# Mutating a minibinder against shikimate kinase

The target was shikimate kinase from a Porticoccaceae bacterium.

Target sequence: MDEDLDNIEAKKDSIVLIGMPGAGKTTIAPLLAEKLGWSLIDTDDNIETAACKSCQEIVDQYGYLYFRNLEEKELISINLENHVIATGGSAVYSIAGMSHLKSRSMVIFMQISFEDLLHRKLDMKNRGIASKTGQTFHETYLERQPLYHKYADCTVDCSGKSRDQVLNEILDLIES

Starting minibinder: MKLAKKYLNKFKEALKKGYSKNELNMIATELFYDFPAELLKEMAEGKIKLSDKEAYKLRKEVAKELKKLLEAQ

Predicted starting complex, target first:
């Protein structure tokens, strides 16, 4: 019946959202948590609280690898049921962090086309991008796609869809 | 609890060593993450009996105390 990790209903009691900054994780995660009656964690908010600095300030002052080390520690520190966990765009660089989260959570990749991402008029000042020095946003996007696919249990294509459409697709995935 | 006090004391000792504010901020951040890593390990080993919710709450409390000590500088 529910003897191993293949039984999602018995073993997966939290949800992790992964995807590029601007894919809608911070919009969808609170709505999803509300619909499920679950709590919300935003890992970037927790990192900013711990460091008393914005993600961008951490990257600017200490470098993107230091930020990724903090991010890995944040991911590993979460072991909670009935949570929706919104991750930063660079979470998927952490093998240990993602493996830890996958052991308890359904990982959903909120996929979005690069074109749609640009058209969403991202406020880049609100979220840091932990990428290599000199790497363009497009290069970062391309580099991360295979990582998101590697860790996703399920993918939702957010391109050309409203917030409600995306939310309903995620709810359908969880309920099936 | 003993483990939480251990980590707060590590930071109080660092405050005595003449570090800059930036260095103290990095030390506090590292202690903030080292604490839950050790807590979760000791819970898995059966040395500490807390639920996952209680452990996460304690992590938040330790974070608040570290921040208070840092801001007093």
């Amino acid at each position: 019946m529910d003897e191993d990790l293949d039984n999602i209903e018995a073993k997966k009691d939290s949800i992790v959202l992964i995807g590029m900054p601007g894919a809608g994780k911070t919009t969808i995660a609170p709505l999803l948590a509300e619909k499920l009656g679950w709590s919300l964690i935003d890992t970037d908010d927790n990192i900013e609280t711990a460091a008393c600095k914005s993600c961008q300030e951490i990257v600017d002052q200490y470098g993107y690898l230091y930020f990724r080390n903090l991010e890995e520690k944040e991911l590993i520190s979460i072991n909670l049921e009935n949570h929706v966990i919104a991750t930063g765009g660079s979470a998927v660089y952490s093998i240990a962090g993602m493996s830890h989260l996958k052991s308890r959570s359904m990982v959903i990749f909120m996929q979005i086309s690069f074109e749609d991402l640009l058209h969403r008029k991202l406020d880049m000042k609100n979220r840091g991008i932990a990428s290599k020095t000199g790497q363009t946003f497009h290069e970062t996007y391309l580099e991360r796609q295979p990582l998101y696919h590697k860790y996703a249990d399920c993918t939702v294509d957010c391109s050309g869809k409203s917030r409600d459409q995306v939310l309903n697709e995620i709810l359908d995935l969880i309920e099936s | 609890m003993k483990l939480a006090k251990k980590y707060l004391n590590k930071f109080k000792e660092a405050l005595k060593k003449g570090y800059s504010k930036n260095e103290l901020n990095m030390i506090a951040t590292e202690l903030f993450y080292d604490f839950p890593a050790e807590l979760l390990k000791e819970m898995a080993e059966g040395k500490i009996k807390l639920s996952d919710k209680e452990a996460y709450k304690l992590r938040k409390e330790v974070a608040k105390e570290l921040k208070k000590l840092l801001e007093a500088q």

All structures and outcomes described here were predicted by computation, and none was measured in an experiment.

## Step 1: Pro36 to Val

Mutating the binder's Pro36 to Val raised computed binding by a large margin. Pro36, in the second helix, had rested against the target's Ser77, whereas valine only grazed it. Elsewhere, the binder's Asn25 gained a contact with the target's Lys53.

These small shifts hardly explained so large a gain. Proline lacks the backbone NH that helical hydrogen bonding relies on, so replacing it may have steadied the helix facing the target. The Val36 variant became the working design.

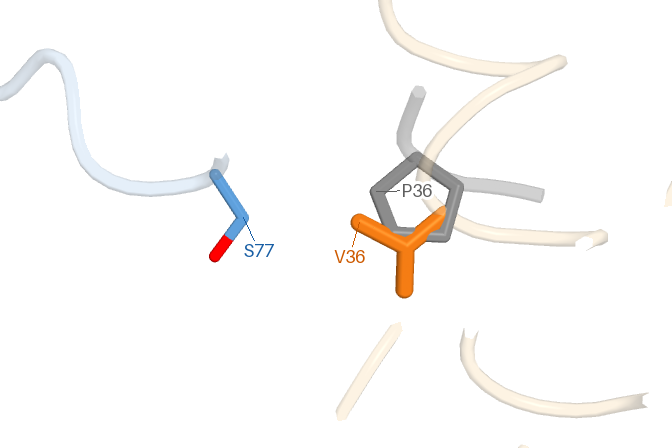
Pro36 to Val beside the target's Ser77, with the old side chain in gray, the new one in orange and the target's residues in blue. Dashes in these pictures mark polar contacts in a single prediction; only those that persist from model to model count as bonds in the text.

## Step 2: Leu40 to Thr and Asp52 to Leu

With Leu40 mutated to Thr and Asp52 to Leu, the binder was predicted to bind more weakly than the working design. Leu40, in the second helix, had lain against the target's Ser77, but the shorter threonine made no lasting contact. In the third helix, Asp52 had only brushed the target's Asn79, Leu80 and Arg104, while leucine settled against Asn79.

The lost contact at Ser77 may have outweighed that gain, although either mutation could have been responsible. Neither was kept.

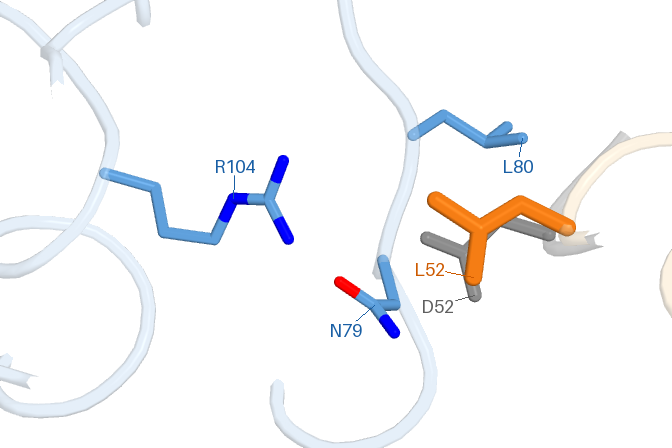
Asp52 to Leu, with the target's Asn79, Leu80 and Arg104.

## Step 3: Met26 to Leu and Asp52 to Tyr

The variant combining Met26 to Leu with Asp52 to Tyr scored above the working design. In the second helix, Leu26 sat against the target's Tyr62 and Tyr66, just as methionine had. Tyr52 replaced the aspartate's glancing contacts by leaning on the target's Asn79 and hydrogen bonding to it. The binder's Asn25 lost its contact with the target's Lys53.

Leucine offers aromatic rings a greasy surface with less flexibility than methionine, and tyrosine pairs a broad ring with a polar tip suited to an amide. Either could have contributed, and both mutations were carried forward.

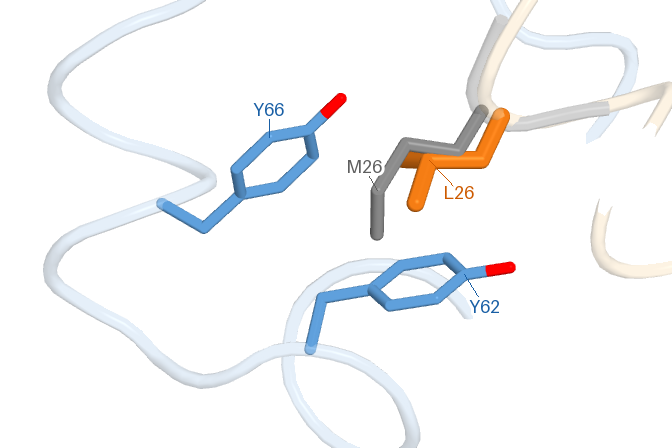
Met26 to Leu, with the target's Tyr62 and Tyr66.

## Step 4: Asn25 to Ile

Computed binding went down when the binder's Asn25 was mutated to Ile. From the second helix, asparagine had formed a hydrogen bond to the backbone of the target's Ala51. Isoleucine, with no polar group in its side chain, lay against the target's Lys53 instead.

The binder's Thr29 gained a hydrogen bond to the backbone of the target's Ala50, but this apparently did not make up for the one lost. The working design retained Asn25.

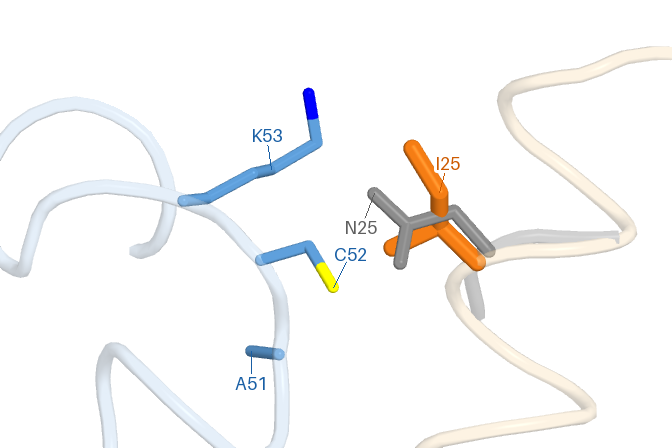
Asn25 to Ile, with the target's Ala51, Cys52 and Lys53.

## Step 5: Lys53 to Glu

Mutating the binder's own Lys53 to Glu left computed binding about level. This third-helix lysine had only skimmed the target's Leu80, and glutamate made fuller contact with it. Since reversing the charge mattered so little, the position probably contributed little electrostatic attraction. The mutation was not adopted.

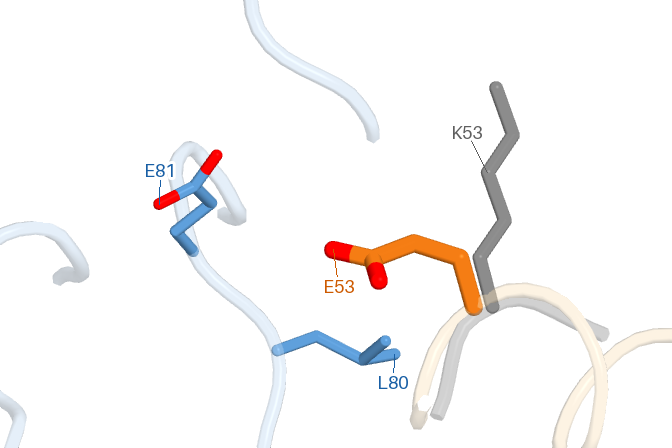
The binder's Lys53 to Glu, with the target's Leu80 and Glu81.

## Step 6: Phe32 to His and Lys60 to Met

Together, Phe32 to His and Lys60 to Met were expected to hurt binding. In the second helix, histidine covered the target's Ala50, as phenylalanine had. In the third, Met60 reached the target's Asn46, where lysine had made no consistent contact.

Histidine is smaller and more polar than phenylalanine, so it may have been a poorer partner for an alanine methyl group. The contacts themselves did not account for the decline, however, and the pair was set aside.

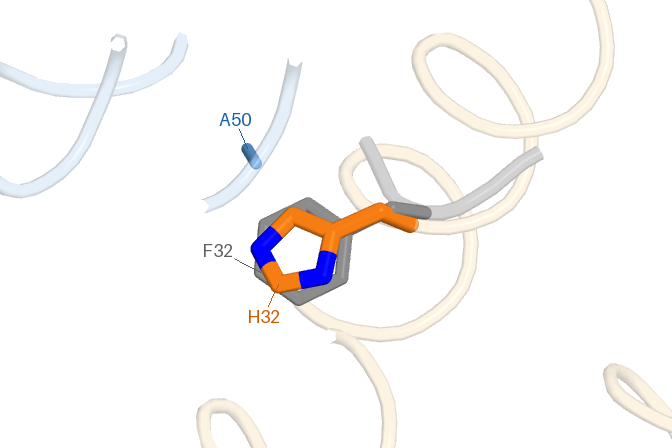
Phe32 to His, with the target's Ala50.

## Step 7: Asn25 to Gln and Tyr33 to Leu

A variant carrying Asn25 to Gln and Tyr33 to Leu scored far below the working design. It could not be placed reliably on the target, so its new contacts were unknown.

Beforehand, Asn25 had bonded to the backbone of the target's Ala51. Tyr33, in the second helix, had stretched across the target's Ala50, Leu70, Lys73 and Glu74 and hydrogen bonded to Glu74. Leucine has neither that ring nor its hydroxyl, making it a likely culprit, though the longer glutamine may also have fitted badly. Both mutations were dropped.

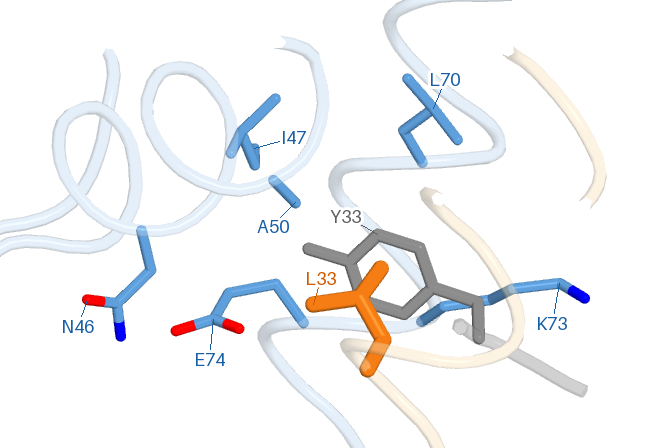
Tyr33 to Leu, with the target's Asn46, Ile47, Ala50, Leu70, Lys73 and Glu74.

## Step 8: Glu30 to Trp and Arg59 to Ser

Mutating Glu30 to Trp and Arg59 to Ser sent computed binding sharply down. Again, no trustworthy arrangement of the complex emerged. Glu30, in the second helix, had made only marginal contact with the target's Tyr66. Arg59, in the third, had formed a salt bridge with the target's Glu74 and a hydrogen bond to its Ser77.

Serine is uncharged and much too short to stand in for arginine, while a bulky tryptophan might have crowded the interface. The two effects could not be separated, and the working design stayed as it was.

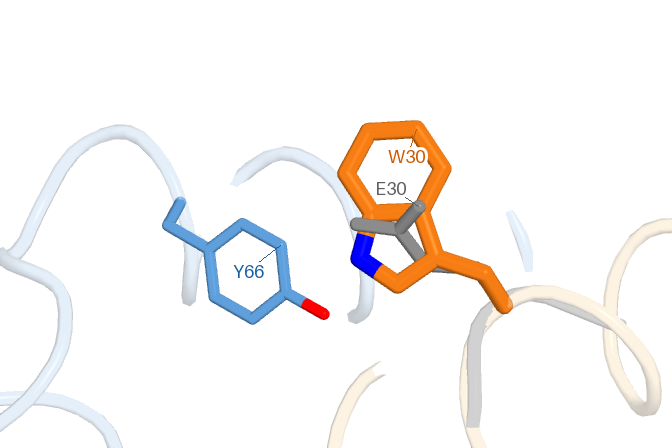
Glu30 to Trp near the target's Tyr66, with the variant laid onto the earlier design's pose.

## Step 9: Asn25 to Ser

The Asn25 to Ser variant scored about the same as the working design. Serine preserved the hydrogen bond to the backbone of the target's Ala51. The binder's Asn22 also gained a hydrogen bond to the target's Lys53 and a backbone hydrogen bond with its Tyr62, without evident benefit.

Set beside the isoleucine result, this suggested that the bond to Ala51 mattered more than which small polar residue supplied it. Asn25 remained.

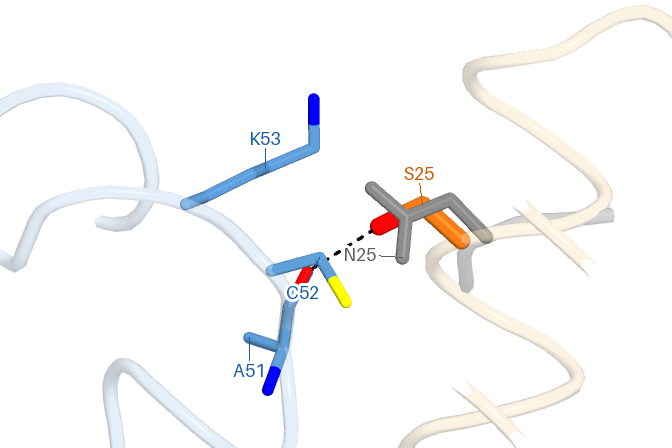
Asn25 to Ser, with the target's Ala51, Cys52 and Lys53.

## Step 10: Tyr33 to Phe and Leu40 to Val

Tyr33 to Phe, paired with Leu40 to Val, was predicted to weaken binding. Phenylalanine kept the ring's contacts with the target's Ala50, Leu70, Lys73 and Glu74 and added Ile47, but it could not hydrogen bond to Glu74. Val40 still met the target's Ser77, as leucine had.

The missing hydroxyl was the clearest change and a plausible cause, although valine's smaller size could have played a part. Neither mutation went forward.

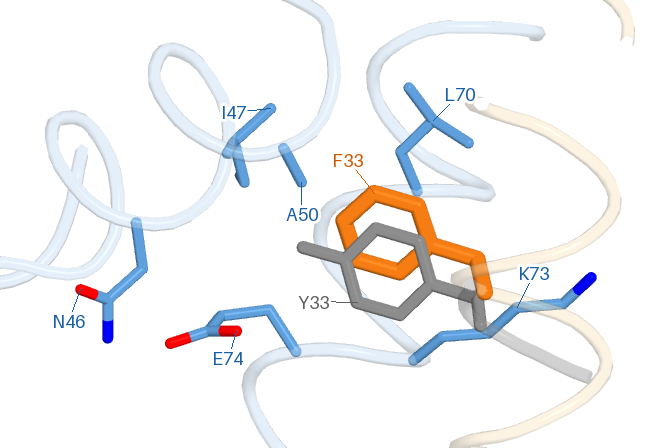
Tyr33 to Phe, with the target's Asn46, Ile47, Ala50, Leu70, Lys73 and Glu74.

## Step 11: Tyr56 to Ala

After the binder's Tyr56 was mutated to Ala, it was predicted to bind far more weakly. From the third helix, tyrosine had nestled against the target's Ile41 and Leu80 and hydrogen bonded to its Asn46. Alanine maintained none of these interactions.

Because this mutation came alone, it pointed directly to Tyr56 as an anchor, probably through a ring that covered hydrophobic side chains and a hydroxyl that reached a polar one. The tyrosine was retained.

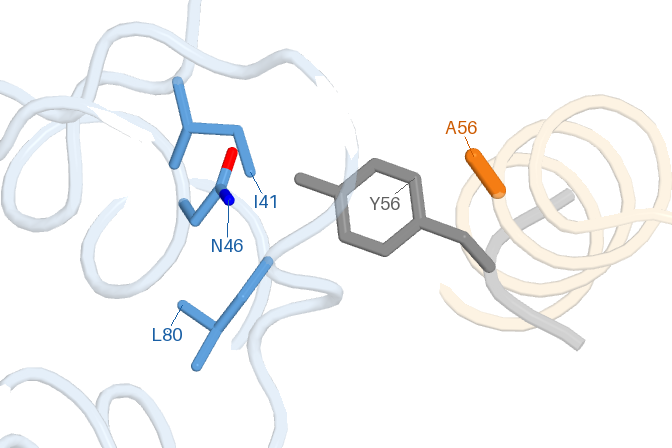
Tyr56 to Ala, with the target's Ile41, Asn46 and Leu80.

## Step 12: Asn25 to Thr and Phe32 to His

The combination of Asn25 to Thr and Phe32 to His scored below the working design. Despite its hydroxyl, threonine lost the hydrogen bond to the backbone of the target's Ala51 and rested against the target's Lys53. His32 took over phenylalanine's contact with the target's Ala50.

Threonine thus behaved like isoleucine, and their shared branching near the backbone may have been awkward here. Histidine could also have contributed to the decline. Both mutations were discarded.

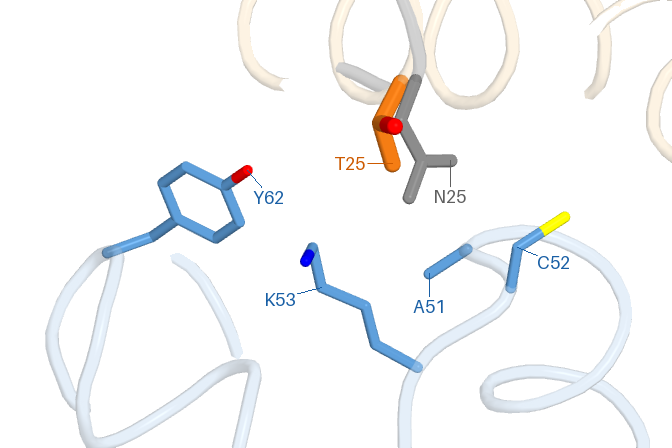
Asn25 to Thr, with the target's Ala51, Cys52, Lys53 and Tyr62.

## Step 13: Tyr56 to Thr

Computed binding fell steeply with Tyr56 mutated to Thr. Like alanine, threonine failed to hold the tyrosine's contacts with the target's Ile41, Leu80 and Asn46. A hydroxyl on so short a side chain apparently could not replace the reach and surface of the ring. Tyr56 stayed in the working design.

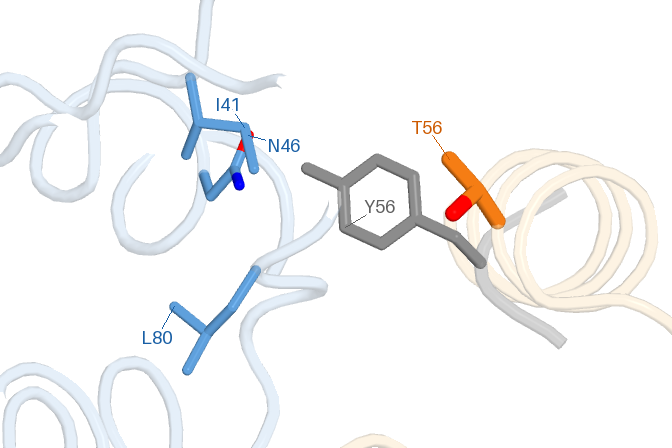
Tyr56 to Thr, with the target's Ile41, Asn46 and Leu80.

## Step 14: Leu15 to Ile and Leu40 to Asn

Together, Leu15 to Ile and Leu40 to Asn were expected to help binding. Position 15, in the binder's first helix, had no persistent contact with the target before or after. At position 40, leucine's nonpolar contact with the target's Ser77 gave way to a hydrogen bond from asparagine to that residue's backbone.

The new bond was the more visible explanation, and neither threonine nor valine had made it. An indirect effect of Ile15 on the binder's fold remained possible. Both mutations entered the working design.

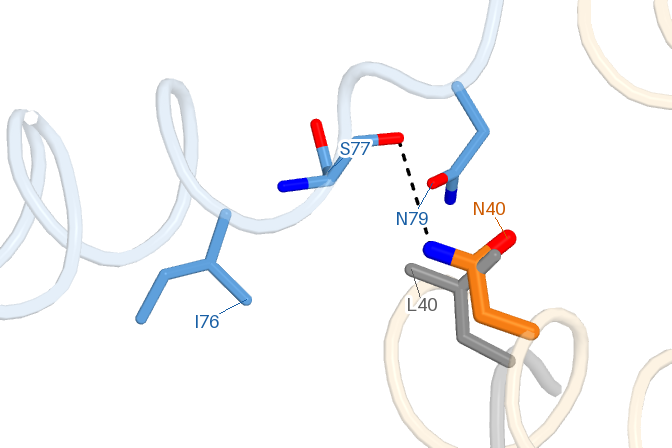
Leu40 to Asn, with the target's Ile76, Ser77 and Asn79.

## Step 15: Phe32 to His and Lys60 to Met

On the updated working design, Phe32 to His and Lys60 to Met made little difference to computed binding. As in step 6, histidine replaced phenylalanine against the target's Ala50, and methionine added a contact with the target's Asn46 that lysine had lacked.

Those matching contacts did not explain why the pair had scored lower before. Its effect may have depended on the surrounding sequence, or the difference may have reflected variation between predictions. The pair was left out.

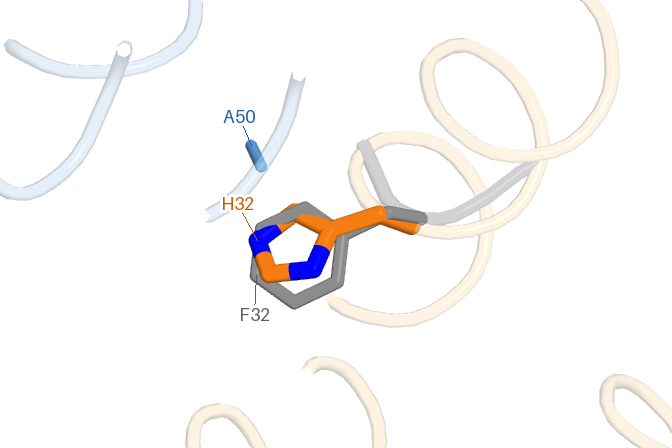
Phe32 to His in the updated working design, with the target's Ala50.

## The final design

The best design overall came from step 14 and carried Leu15 to Ile, Met26 to Leu, Pro36 to Val, Leu40 to Asn and Asp52 to Tyr. It was predicted to bind far more tightly than the starting minibinder, and its interface was modelled with confidence.

Final sequence: MKLAKKYLNKFKEAIKKGYSKNELNLIATELFYDFVAELNKEMAEGKIKLSYKEAYKLRKEVAKELKKLLEAQ

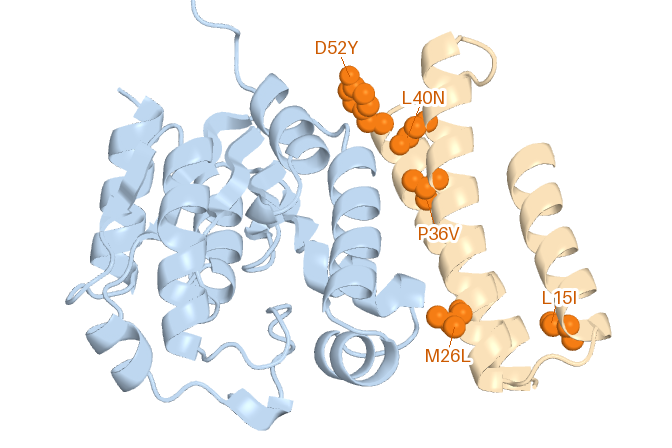
The whole final complex, with the target in pale blue, the binder in pale orange and the side chains that differ from the start as orange spheres.

## What this target wants from a binder

The predictions favored an interface built on the binder's second and third helices. The clearest anchor was Tyr56, with its ring against the target's Ile41 and Leu80 and its hydroxyl bonded to Asn46. The binder's Tyr33 and Arg59 also appeared important, offering a hydroxyl and a positive charge to the target's Glu74, although neither was mutated alone.

Around these, the predictions favored Asn or Ser at binder position 25 to bond with the backbone of the target's Ala51, and valine over proline at position 36. Support from paired mutations extended to Leu26 against the target's Tyr62 and Tyr66, Asn40 bonded to the backbone of its Ser77, and Tyr52 against its Asn79, though that last hydrogen bond was absent from the final model. Changing binder position 32 or 53 brought no computed gain in the variants tried.

The predictions argued against small side chains at binder position 56 and against isoleucine, and possibly threonine, at 25. They also discouraged giving up the tyrosine at 33 or the arginine at 59. Overall, they favored keeping well-placed hydrogen bonds over trading them for extra nonpolar contact.